Mutating a minibinder against a DUF1579 protein

The target is a DUF1579 domain-containing protein from Xanthomonadales.

Target sequence: MHRSVIYPSSILLAACLLGSLPMSAHAEQPSNPAAPAQPDCSSAKHQRLRMLLGQWTVSEDAKVVGHNTLTPVFGDCAVREEWKSASGNDGTSLTFYDSQLDIYRQTWIDNHGIVLELSGGFEGDSLVLEGERPSGRDPKTTVHHRIRWTPNDGGGFQQVWTVSTDGDKTWKTIFDGRYAK

Starting minibinder: MAELSDAGRRYLDSLLDEIAAKAGISREELERDPEVAEIVAFIESGPDPSDEDNFIENRQAYRRLRQILARA

All structures and outcomes here are computed rather than measured, so real binding may differ.

1. G8A/R66F improves predicted binding over the starting design. In binder helix 4, Arg66 forms a salt bridge with target Glu60 and lies against Lys63 and Val65. Phe66 gives up the bridge but covers the same residues and reaches Asp61, plausibly because a ring suits valine and the hydrocarbon stems of the charged side chains. Binder Arg59 now pairs with Glu60. In helix 1, Ala8 keeps glycine's backbone hydrogen bond to target Ser87. Neither mutation can be credited alone, and both pass into the incumbent, the best design so far.

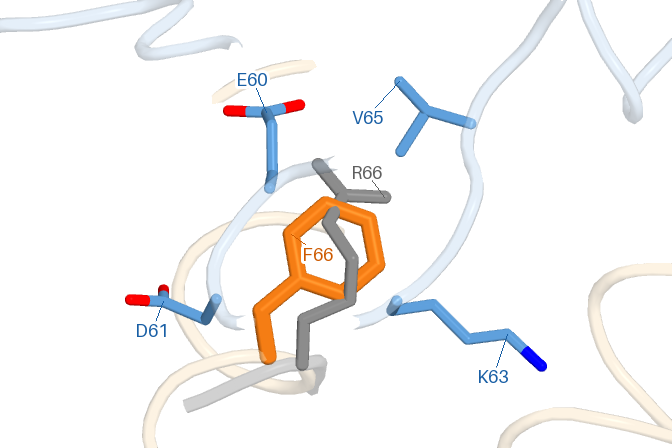
R66F is shown beside target Glu60, Asp61, Lys63 and Val65, with the old side chain gray, the new one orange and target residues blue. Throughout, dashed lines are the polar contacts of just the one model drawn; the text counts only contacts that most of the models share.

2. With P49L, predicted affinity increases, and this mutant becomes the incumbent. Proline and leucine both rest against target His112 from a binder loop, so the contacts do not explain the gain. Leucine may fit the histidine ring better, or removing proline may let the loop relax.

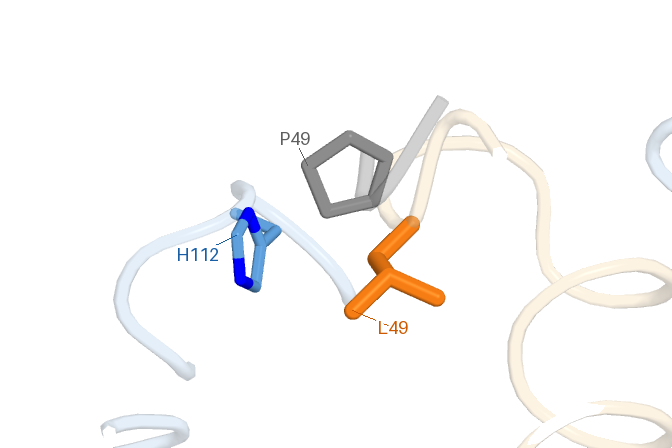
P49L is shown next to target His112.

3. A8D/F66R is a poorer predicted binder than the incumbent and is set aside. Asp8 loses the backbone hydrogen bond and only grazes target Ser87. Arg66 recovers its salt bridge to target Glu60, while binder Tyr11 loses its hold on target Lys63 and Val64. The restored charge pair is not enough, although either mutation could be responsible for the decline.

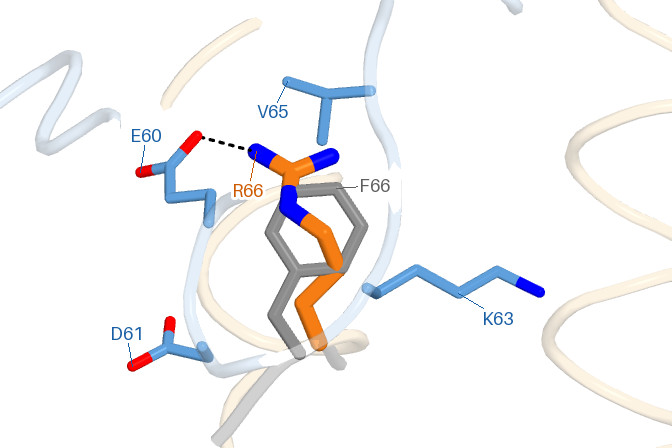
F66R is shown among target Glu60, Asp61, Lys63 and Val65.

4. Y11I/L49H makes predicted binding much weaker, so the incumbent stays. In helix 1, Tyr11 lies against target Lys63, Ala86 and Ser87 and hydrogen-bonds to the backbone of Val64. Isoleucine, shorter and without a hydroxyl, keeps only Ala86 and Ser87. In the loop, His49 still meets target His112, but binder Ser50 no longer does. Losing tyrosine's reach is a likely cause, though the more polar residue at 49 may contribute.

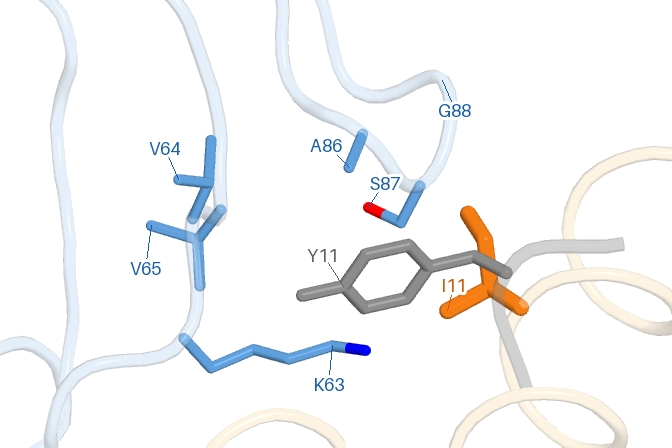
Y11I is shown with target Lys63, Val64, Ala86 and Ser87.

5. A8V leaves predicted binding essentially unchanged, and Ala8 is retained. Valine trades the backbone hydrogen bond to target Ser87 for packing against the same residue. This spot in helix 1 seems to accept a small branched side chain without profiting from it.

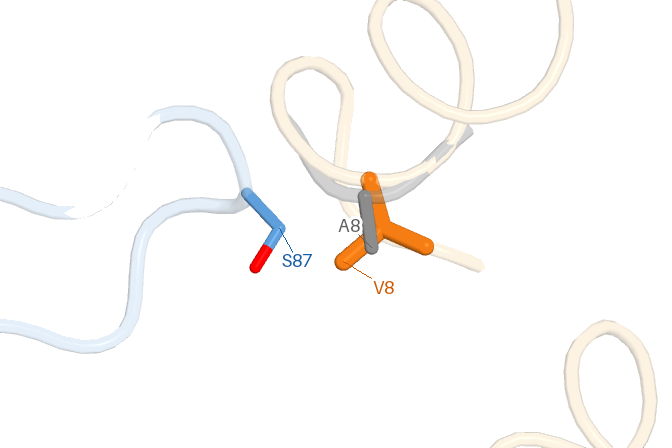
A8V is shown beside target Ser87.

6. The E52L/F66R mutant is less likely to bind, by the model, and is dropped. In helix 4, Glu52 makes a salt bridge with target Arg133, hydrogen-bonds to His145 and touches Val143. Leucine sits against target Ile114 and His145 but can make neither polar bond. Arg66 again pairs with target Glu60, and binder Tyr11 again lets go of target Lys63 and Val64. The cost of removing the glutamate cannot be separated from that of removing the ring.

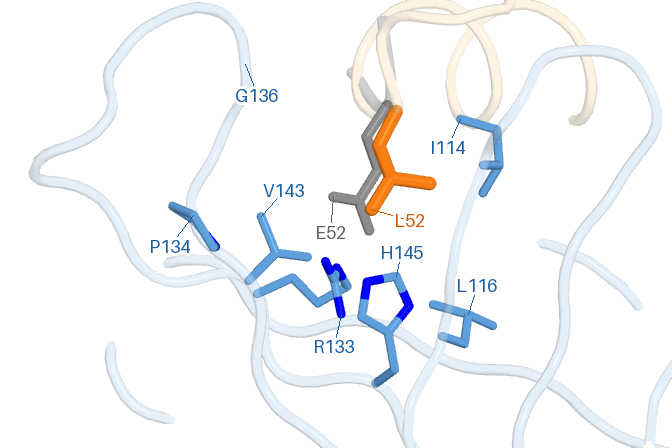
E52L is shown with target Ile114, Arg133, Val143 and His145.

7. For S50A/R63H, predicted affinity decreases, and neither mutation is kept. Arg63, in helix 4, forms a salt bridge with target Glu60, hydrogen-bonds to the Thr173 backbone and lies along Thr173 and Ile174. Histidine manages only a hydrogen bond to Glu60 and contact with Thr173, and binder Arg59 also loses its bridge to Glu60. In the loop, Ala50 scarcely reaches target His112, where serine rested. Arginine's length and charge probably matter, but the loop mutation may share the blame.

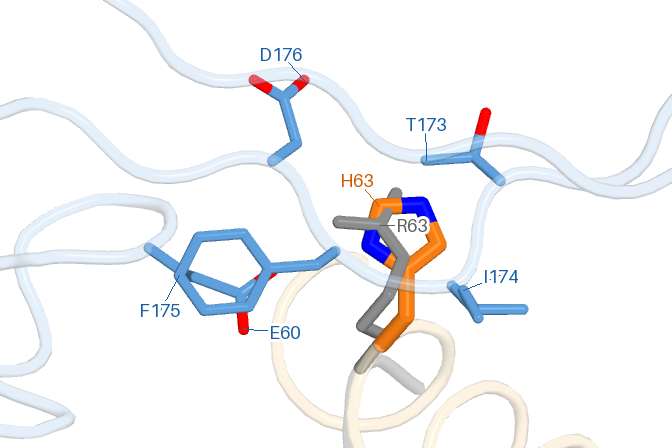
R63H is shown near target Glu60, Thr173 and Ile174.

8. E18D/Q60I gives stronger predicted binding and takes over as the incumbent. In helix 1, the shorter Asp18 preserves the salt bridge to target Lys63. In helix 4, Gln60 only brushes the target strand from Lys172 to Ile174, whereas Ile60 settles against Ile174. This hydrophobic pairing is the more obvious explanation, although the two mutations are only tested together.

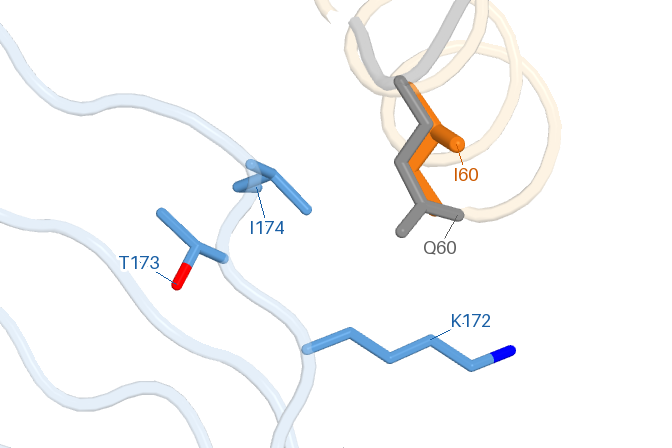
Q60I is shown alongside target Lys172, Thr173 and Ile174.

9. D51F/R63L reduces predicted binding, leaving the incumbent in place. Position 51 in helix 4 hardly engages the target as either aspartate or phenylalanine, so the ring finds little to cover. Leu63 stays against target Thr173 and Ile174 but loses arginine's salt bridge to Glu60 and its hydrogen bond to the Thr173 backbone. Binder Asp53 gains a salt bridge with target Arg137, which does not rescue the mutant. The result suggests that packing alone is insufficient at 63.

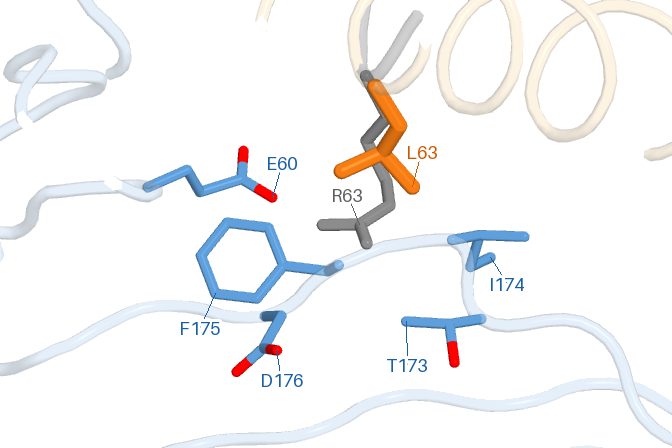
R63L is shown with target Glu60, Thr173 and Ile174.

10. L49P/F66R, which restores two starting residues, yields a poorer predicted binder and is not adopted. Pro49 still touches target His112, and Arg66 regains its bridge to target Glu60. Elsewhere, binder Tyr11 loses its hydrogen bond to target Val64, and binder Glu57 its bridge to target Arg137. The outcome agrees with leucine's advantage in mutant 2 and is consistent with a preference for phenylalanine at 66.

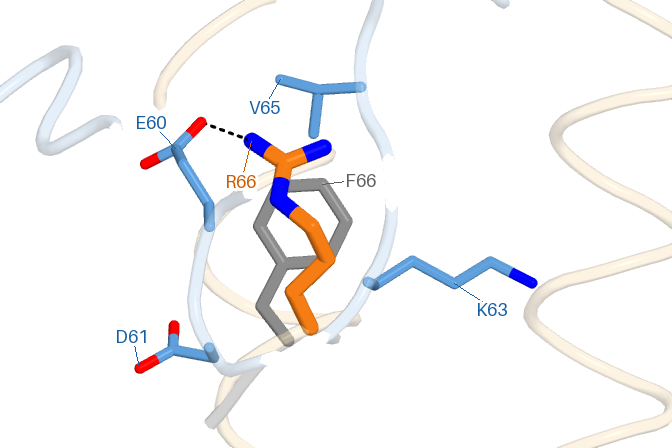
F66R is shown against target Glu60, Asp61, Lys63 and Val65.

11. With D53V, predicted affinity is about the same, so Asp53 stays. From helix 4, the aspartate hydrogen-bonds to target Ser135 and to the backbone of Gly136 and Arg137, while valine merely leans on Arg137. Binder Asp51, however, picks up a salt bridge to that arginine, and binder Glu52 gains contact with target Val143. These neighbors may compensate, or the lost bonds may be worth little in a loop where water can replace them.

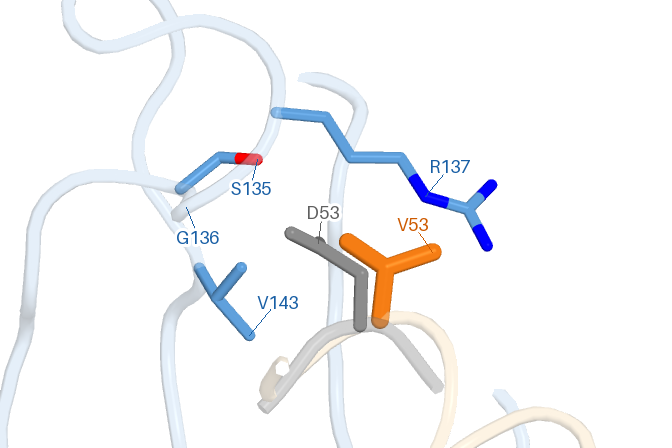
D53V is shown beside target Ser135, Gly136, Arg137 and Val143.

12. F55A weakens predicted binding and is discarded. Phe55 projects from helix 4 onto target Ile114 and Trp161, a hydrophobic patch on the strands. Alanine's methyl group falls short of Trp161 and barely reaches Ile114, and binder Glu52 also loses its packing against target His145. As a lone mutation, this is direct evidence that the model favors phenylalanine here, most likely because it buries nonpolar surface.

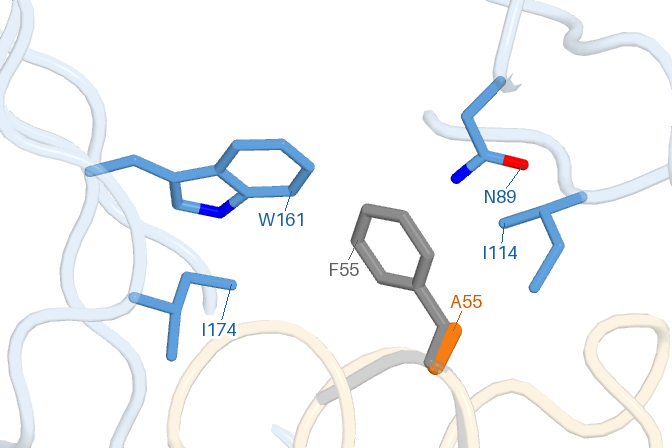
F55A is shown with target Asn89, Ile114, Trp161 and Ile174.

13. A7S/D18Y is less likely to bind than the incumbent, according to the model, and goes no further. Both positions are in helix 1. Ser7 adds a hydrogen bond to the backbone of target Ser87, which alanine hardly contacts. Tyr18 lies against target Lys63 but cannot replace aspartate's salt bridge, and binder Tyr11 loses its contacts with Lys63 and Val64. Disruption around the lysine may outweigh whatever the serine adds.

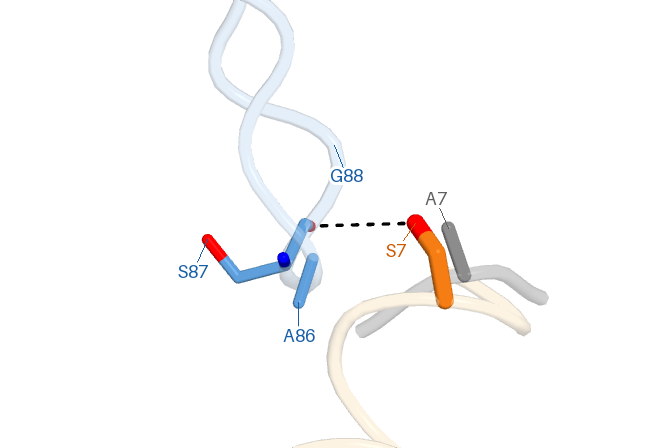
A7S is shown near target Ala86, Ser87 and Gly88.

14. With Y11E/F66R, predicted binding is reduced, and the incumbent holds. Glu11 stays on target Ala86 and Ser87 and hydrogen-bonds to the Ser87 backbone, but lacks tyrosine's links to Lys63 and Val64. Arg66 bridges to target Glu60 as binder Arg59 ceases to, and it no longer covers Lys63. The target lysine thus loses its aromatic neighbors, a plausible cause that involves both mutations.

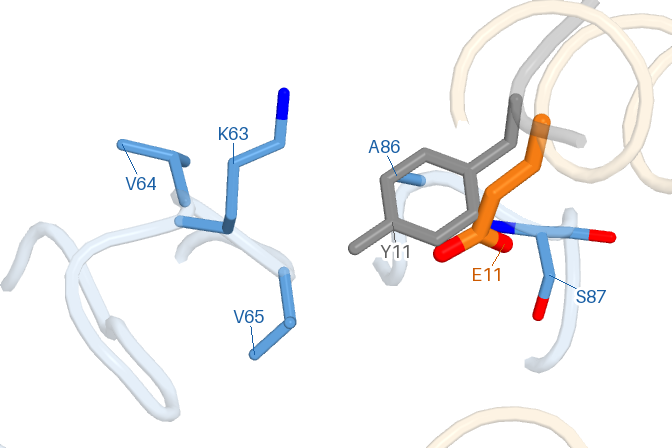
Y11E is shown among target Lys63, Val64, Ala86 and Ser87.

15. A8I/R63H lowers predicted affinity and is not carried forward. Ile8 loses the backbone hydrogen bond to target Ser87 without gaining the packing that valine found, and binder Tyr11 slips from target Lys63 and Val64. His63 retains only contact with target Thr173. Each mutant that replaces Arg63 fares worse, which points to that arginine, although each also carries a second mutation.

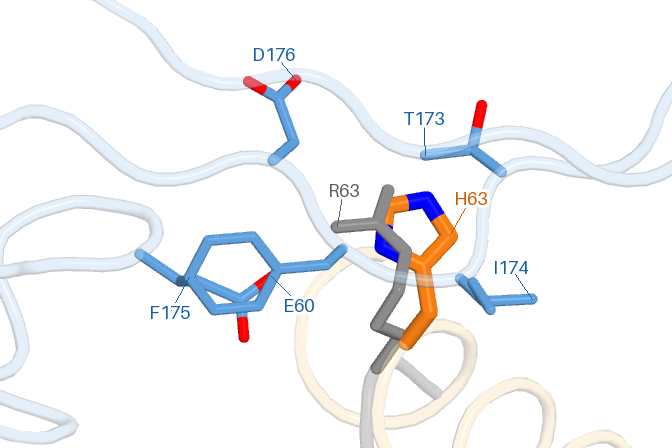
R63H is shown beside target Glu60, Thr173 and Ile174.

16. D53R/N54D leaves predicted binding roughly level, and the incumbent is kept. In helix 4, Arg53 still hydrogen-bonds to target Ser135 but gives up Gly136 and Arg137. Asp54 turns asparagine's hydrogen bond with target Arg137 into a salt bridge. Binder Glu57 loses its own bridge to that arginine, while binder Asp51 comes into contact with it. The gains and losses appear to cancel.

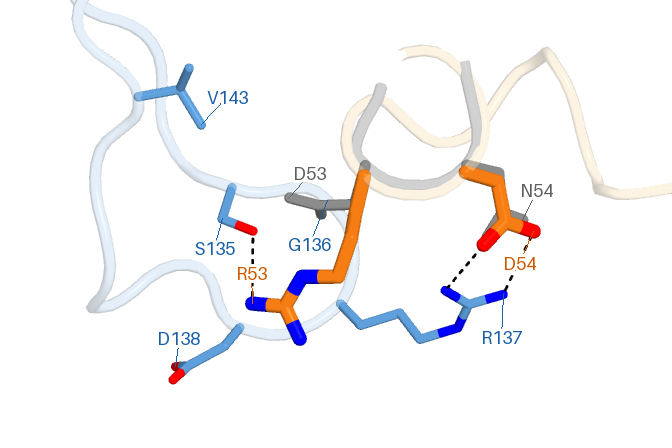
D53R/N54D is shown with target Ser135, Gly136, Arg137 and Asp138.

The best design overall is mutant 8, which carries G8A/E18D/P49L/Q60I/R66F. Its predicted binding is much stronger than that of the starting design, and the model is confident in its interface.

Final minibinder: MAELSDAARRYLDSLLDDIAAKAGISREELERDPEVAEIVAFIESGPDLSDEDNFIENRIAYRRLFQILARA

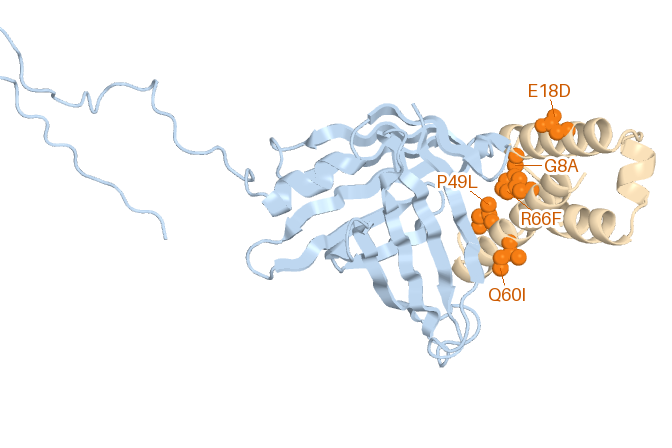
The final complex is shown with the target pale blue, the binder pale orange and the side chains that differ from the start as orange spheres.

Against this target, the predictions favor a helix 4 that lays hydrophobic side chains on the strands. Binder Phe55 covers target Ile114 and Trp161, Ile56 and Ile60 meet target Ile174, and Phe66 covers target Glu60, Lys63 and Val65. In the binder loop, leucine is preferred to proline at 49, against target His112. Single mutations support Phe55 and Leu49, whereas Ile60 and Phe66 rest on paired mutations and Ile56 on its contacts alone.

Around these, the favored polar contacts are a long, positive Arg63 reaching target Glu60 and the Thr173 backbone, an acid at binder position 18 for target Lys63, and Glu52 near target His145. Binder Tyr11 supplies both a ring and a hydrogen bond, spanning target Lys63, Val64, Ala86 and Ser87. These preferences are also inferred from paired mutations.

The predictions argue against shrinking the aromatics at binder positions 11 and 55, returning to arginine at 66, or removing the charges at 18, 52 and 63. Alanine or valine serves at binder position 8, and there is latitude at 53 and 54, where the target loop around Arg137 accepts different partners with little change in predicted binding.